# Side chains at the interface of a nanobody and an FCP1 homology domain

Our target is a bacterial FCP1 homology domain-containing protein: MKKIIIAFDCDGTLIKTEPYGQCNYIPNHRIVNLLKILYTFKNVKIIVWSGGGKDHAERTVEELELKKYIKGIYDKADCDLDVDIAIDDQHSFNLGKLNLIVKEK

Our starting binder is a nanobody, numbered sequentially along its chain: QVQLQESGGGLVQAGGSLRLSCAASGSTGPIGIAGWYRQAPGKQRELVAVIYVKRTIYADSVKGRFTISRDNAKNTVYLQMDSLRPEDTAVYYCNALLSKGSRDPYWGQGTQVTVSS

This is the structural model for those sequences.
Amino acid sequence: MKKIIIAFDCDGTLIKTEPYGQCNYIPNHRIVNLLKILYTFKNVKIIVWSGGGKDHAERTVEELELKKYIKGIYDKADCDLDVDIAIDDQHSFNLGKLNLIVKEK
Amino acid sequence: QVQLQESGGGLVQAGGSLRLSCAASGSTGPIGIAGWYRQAPGKQRELVAVIYVKRTIYADSVKGRFTISRDNAKNTVYLQMDSLRPEDTAVYYCNALLSKGSRDPYWGQGTQVTVSS
């Protein structure tokens, strides 16, 4: 059975963008819940990536306690992954075959 | 701090060629992913080409005519544009993610490409 690879971005997607460059890893709960819902499908593999680097993505996963849901963590700028769905708050680079722009209010 | 500087735009006749360059200056890290976008007057900005670590992708409208490439030693990305057509006329923008840079992509100021006749 073919796996569907779904990538979640960190800043502005899984966690809120905060003023003054702050990062307190405040979750966007609806996006985190979407990730958890997608995990329930047997043919889905979830990864997390960040333009801020792999360490930032790893810390995001740790702070949000998402490790059990995540199959891979990457630096967005330093990988050649061809993902099926990219979930991101920005429309750059067409990182997936399908690119979903999400905004949390 | 970090700036992307585009160059190589100008006026060219249909069928001609141009090479655009996008260099990162003040960089604290290498360009990881870079892309070229274009925007013609009255139109939405559209993706032209992206270069990842090894992968490249192109808009259907430019496949076979445009080639994106990179020179990591110069921290520079190029767009070779051959067989230019009047519909390629636009402002071309470079954007890039740096491996150790900002969380958001950097954008250049744009360079005008005008294809006549």
């Amino acid at each position: 059975m073919k796996k569907i690879i779904i990538a979640f971005d960190c800043d502005g997607t899984l966690i809120k963008t905060e003023p003054y460059g702050q990062c307190n890893y405040i979750p966007n709960h609806r996006i985190v819940n979407l990730l958890k819902i997608l995990y329930t499908f047997k043919n889905v593999k979830i990864i997390v990536w960040s333009g801020g680097g792999k360490d930032h993505a790893e810390r995001t996963v740790e702070e949000l306690e998402l490790k059990k849901y995540i199959k891979g963590i990457y630096d967005k700028a330093d990988c050649d992954l061809d993902v099926d769905i990219a979930i991101d708050d920005q429309h750059s680079f067409n990182l997936g075959k399908l690119n979903l722009i999400v905004k949390e209010k | 701090q970090v700036q992307l500087q585009e160059s190589g735009g100008g006026l060219v006749q249909a069928g001609g060629s141009l090479r655009l360059s996008c260099a990162a200056s003040g960089s604290t890290g290498p360009i990881g992913i870079a892309g070229w976008y274009r925007q013609a007057p009255g139109k939405q900005r559209e993706l032209v080409a992206v270069i990842y670590v090894k992968r490249t992708i192109y808009a259907d409208s430019v496949k076979g005519r445009f080639t994106i490439s990179r020179d990591n030693a110069k921290n520079t990305v190029y767009l070779q544009m051959d067989s230019l057509r009047p519909e390629d006329t636009a402002v071309y923008y470079c954007n890039a993610l740096l491996s150790k840079g900002s969380r958001d992509p950097y954008w250049g100021q744009g360079t005008q490409v005008t294809v006549s006749s």

Every structure and binding outcome here is a computer prediction, with nothing measured in the lab.

## 1. I33R

We take the starting design as the reference. Its Ile33, in CDR1, rests against target Ala77 and Phe93, and we substitute arginine.

Computed binding goes down. The mutant has no reliable pose, but a long, charged side chain plausibly suits these nonpolar neighbors poorly.

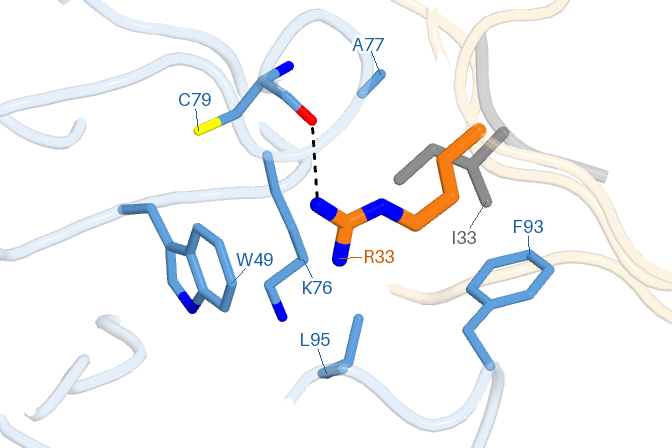
I33R near target Ala77 and Phe93, with the old side chain gray, the new one orange and target residues blue. These views use one predicted model apiece and draw its polar contacts as dashes; only those that persist from model to model count as bonds in the text.

## 2. G32E

Next door in CDR1, Gly32 only grazes target Ala77. What about glutamate here?

The replacement is predicted to be harmful, and the binder's placement becomes uncertain. Perhaps the loop needs glycine's flexibility, or an acid is unwelcome near the target's aspartates.

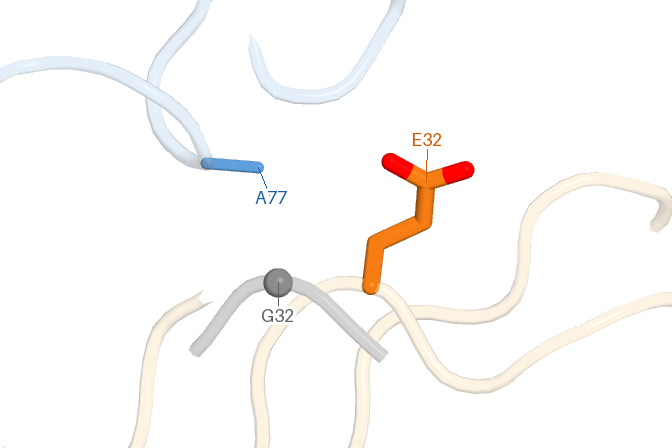
G32E beside target Ala77.

## 3. P105I

Over in CDR3, Pro105 lies against target Phe93. We make it isoleucine.

This is expected to reduce affinity, and no dependable pose emerges. Both residues are nonpolar, so proline's compact ring or its restraint on the backbone may be what matters.

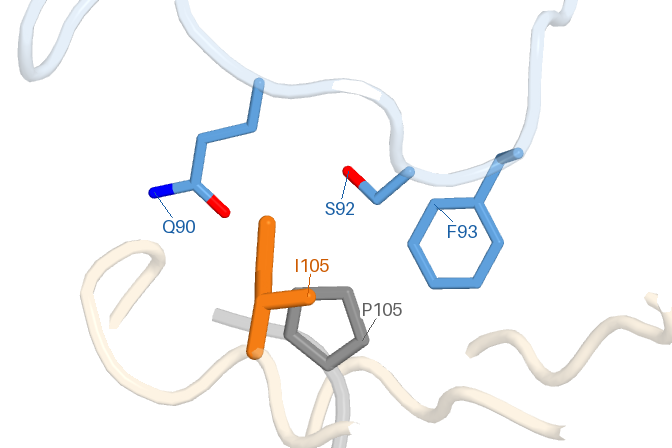
P105I with target Gln90, Ser92 and Phe93.

## 4. R103N

Arg103, also in CDR3, forms a salt bridge with target Asp11 and touches Gly52 and His56 of the target. It becomes asparagine.

Computed binding drops. We cannot trust the new pose, but asparagine is short and neutral, so losing the salt bridge is a likely cost.

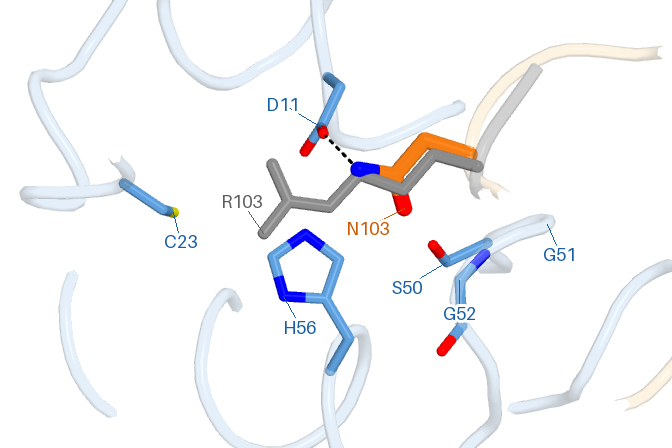
R103N with target Asp11, Gly52 and His56.

## 5. I33W

Back to Ile33 and its contacts with target Ala77 and Phe93, this time with tryptophan.

The prediction is that this is harmful, with no settled binding arrangement. Tryptophan is largely nonpolar, so taken with arginine, it suggests that size is a problem here.

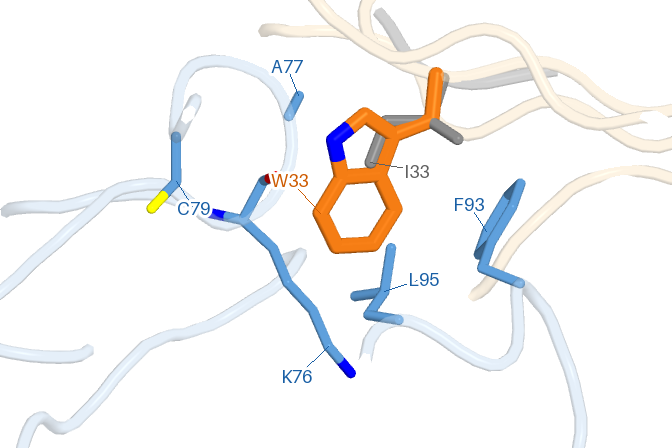
I33W with target Lys76, Ala77 and Phe93.

## 6. G35N

Gly35, at the end of CDR1, just brushes target Phe93. We give it an asparagine side chain.

Down goes computed binding, and the pose is unresolved. My guess is that glycine leaves room that the target's ring needs.

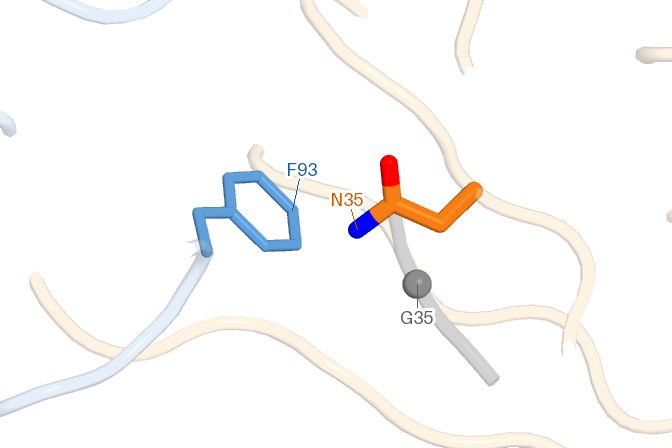
G35N beside target Phe93.

## 7. P105H

Now histidine takes the place of Pro105, the CDR3 residue leaning on target Phe93.

We expect reduced affinity, and again cannot place the binder with confidence. Like isoleucine, histidine is larger than proline and frees the backbone, and either could matter.

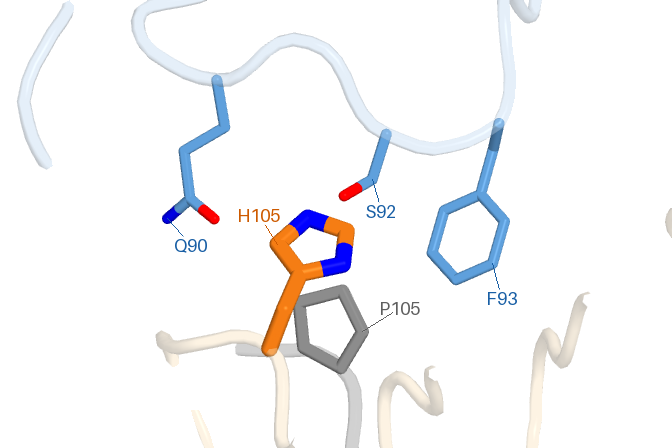
P105H with target Gln90, Ser92 and Phe93.

## 8. I33K

Here lysine replaces Ile33, next to target Ala77 and Phe93.

This replacement is predicted to be harmful, leaving the pose in doubt. Arginine, tryptophan and lysine all reach farther than isoleucine, which points to a snug, nonpolar spot.

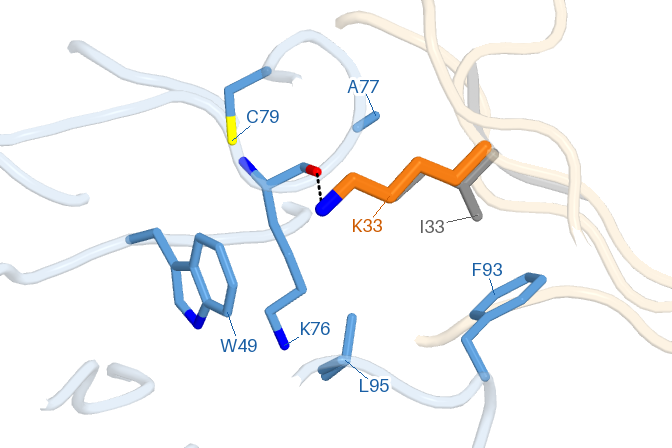
I33K with target Lys76, Ala77 and Phe93.

## 9. L97I

Leu97 in CDR3 nestles against target Gly51, Lys76, Ala77 and Phe93. We try its isomer, isoleucine.

Computed binding falls, with no trustworthy pose to inspect. The two differ in where they branch, so the fit probably depends on shape.

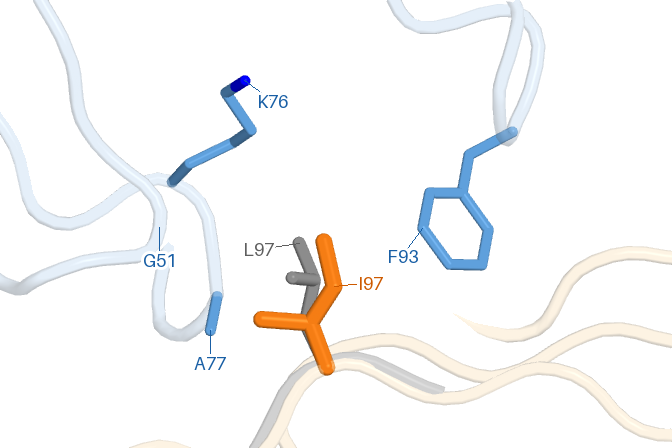
L97I laid onto the earlier design's pose, with target Gly51, Lys76, Ala77 and Phe93.

## 10. Y52M

In CDR2, Tyr52 hydrogen-bonds to the backbone of target Phe93 and Asn94 and touches target Leu95. We put in methionine.

This is expected to enhance affinity greatly, and the mutant becomes the reference. Met52 gives up the hydrogen bonding, keeps target Leu95, and gains target Cys79 and Asp80. Elsewhere, binder Ile57 meets target Leu95, and target Lys76 trades binder Leu97 for Ile33. A flexible, nonpolar chain seems to fit between these target loops better than a rigid ring.

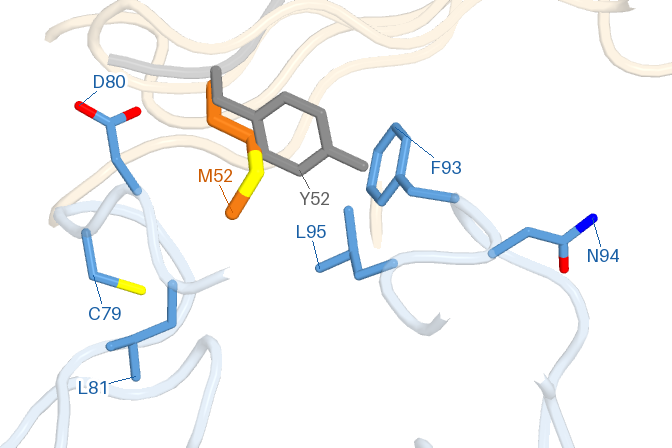
Y52M with target Cys79, Asp80, Phe93, Asn94 and Leu95.

## 11. S99K

Ser99 in CDR3 makes only glancing contact with target Ala77. Suppose it is lysine.

Computed binding goes up, so Lys99 joins Met52 in the reference. It lies against target Asp78 and forms a salt bridge with it. The extra reach and complementary charge probably explain the gain.

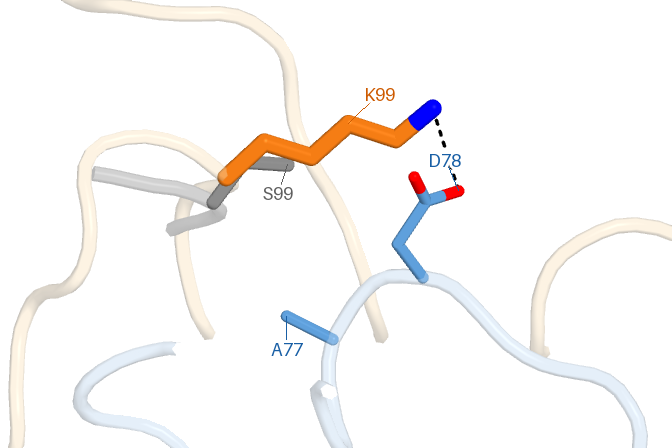
S99K with target Ala77 and Asp78.

## 12. K100G

The neighboring Lys100 has no lasting contact with the target. We trim it to glycine.

The replacement is predicted to be harmless, leaving computed binding about level, and we keep the reference. The backbone of Gly100 hydrogen-bonds to target Asp75, apparently to little net effect.

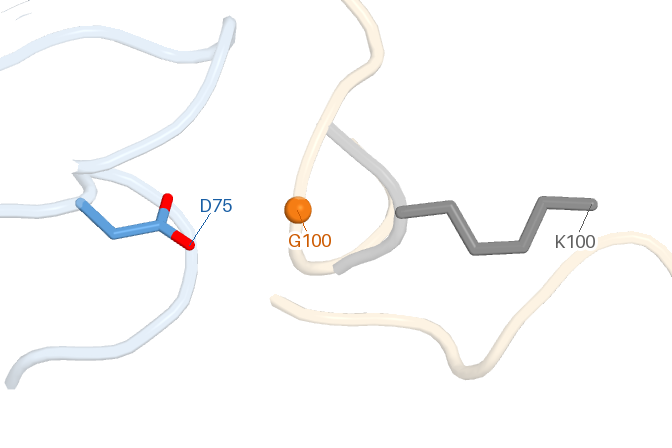
K100G beside target Asp75.

## 13. P105R

We return to Pro105, still against target Phe93, and try arginine.

Computed binding falls sharply. Arg105 touches target Ser92 and Phe93, while CDR2 shifts. Binder Val53 gains a backbone hydrogen bond with target Ala77 but loses target Cys79, and Met52 loses target Cys79 and Asp80. With isoleucine and histidine in mind, I infer that proline's small, rigid ring helps seat the whole binder.

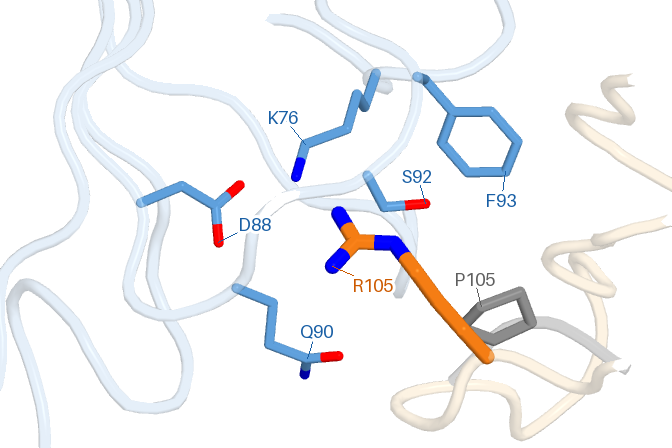
P105R with target Gln90, Ser92 and Phe93.

## 14. N95L

The binder's Asn95, at the base of CDR3, sits against target Phe93. It becomes leucine.

This is predicted to be helpful, and we carry it into the reference. Binder Leu95 touches the same ring, while binder Ile57 loses contact with the target's own Leu95. With no new partner, the likely benefit is a hydrocarbon replacing a polar amide beside an aromatic ring.

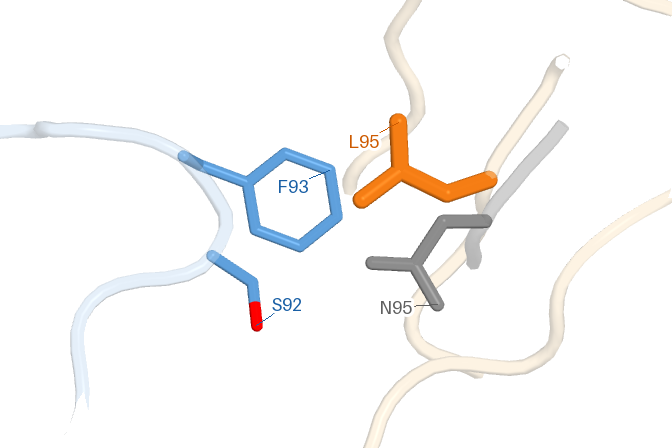
N95L with target Ser92 and Phe93.

## 15. V50F

Val50 in CDR2 also contacts target Phe93. We enlarge it to phenylalanine.

Expect a large reduction in affinity. Phe50 still touches that ring, but the binder's framework Leu47 loses target Phe93 and Asn94. The added bulk probably crowds out this neighbor.

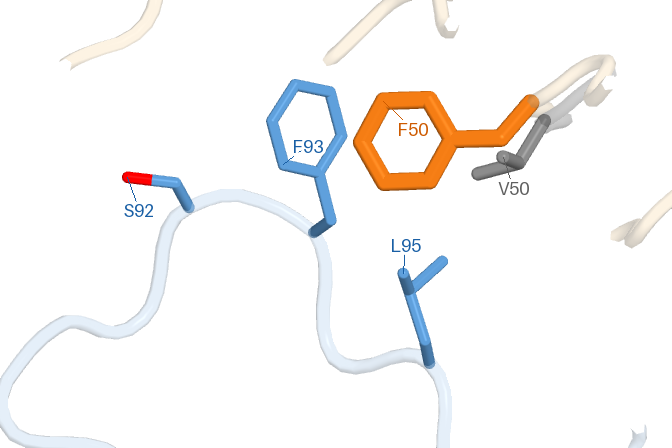
V50F with target Ser92, Phe93 and Leu95.

## 16. R55Y

Arg55 in CDR2 lies along target Asp80 and Asp82. It forms a salt bridge with Asp82 and hydrogen-bonds to the backbone of target Leu81, while its own backbone bonds to Asp80. We try tyrosine.

Computed binding declines. Tyr55 keeps the Asp80 contacts and hydrogen-bonds to Asp82, but the salt bridge and the Leu81 bond are gone. A neutral hydroxyl seems a poor substitute for charge on this acidic loop.

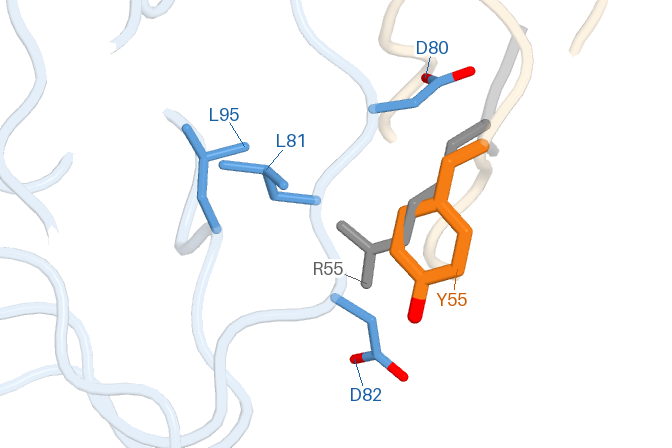
R55Y with target Asp80, Leu81 and Asp82.

## 17. R55N

Now asparagine replaces Arg55, with its links to target Asp80, Leu81 and Asp82.

The mutant is expected to have reduced affinity. Asn55 touches and hydrogen-bonds to Asp80 alone. Binder Met52 loses target Cys79, while binder Ile57 and Leu97 regain target Leu95 and Lys76, respectively. Both replacements here forfeit the salt bridge and the Leu81 bond, the likely shared cost.

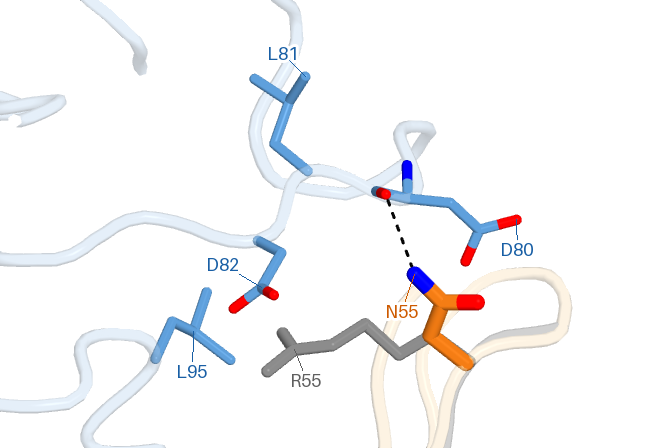
R55N with target Asp80, Leu81 and Asp82.

## What this target wants

The best design carries Y52M/S99K/N95L. Its modelled interface is confident, and its predicted binding is far better than at the start.

Here is its sequence: QVQLQESGGGLVQAGGSLRLSCAASGSTGPIGIAGWYRQAPGKQRELVAVIMVKRTIYADSVKGRFTISRDNAKNTVYLQMDSLRPEDTAVYYCLALLKKGSRDPYWGQGTQVTVSS

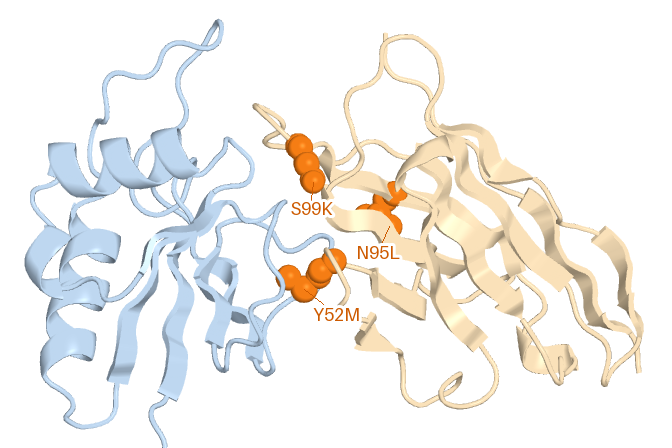
The final complex, with the target pale blue, the binder pale orange and side chains differing from the start as orange spheres.

First, the predictions favor a close, nonpolar fit around target Phe93, built from binder Ile33, Leu47, Val50, Leu95, Leu97 and Pro105. Nearby, they favor flexible Met52 against target Cys79, Asp80 and Leu95.

Second, they favor long, positive side chains that reach the target's aspartates. Binder Arg55 pairs with Asp82 and Lys99 with Asp78, while Arg103 now pairs with Asp89 and still contacts Asp11. Binder Lys100, with no steady partner, appears dispensable.

Hydrogen bonds complete the modelled interface, though their residues go untested. The backbones of binder Val53 and Lys54 meet target Asp80, binder Tyr37 meets the backbone of target Ser92, and binder Asp104 meets target Gln90.

On the binder, the predictions argue against extra bulk at positions 33 and 50, altered branching at 97, and neutral residues at 55 and 103. They also favor keeping Gly32, Gly35 and Pro105. Many of these readings rest on mutants with uncertain poses, so hold the explanations more loosely than the outcomes.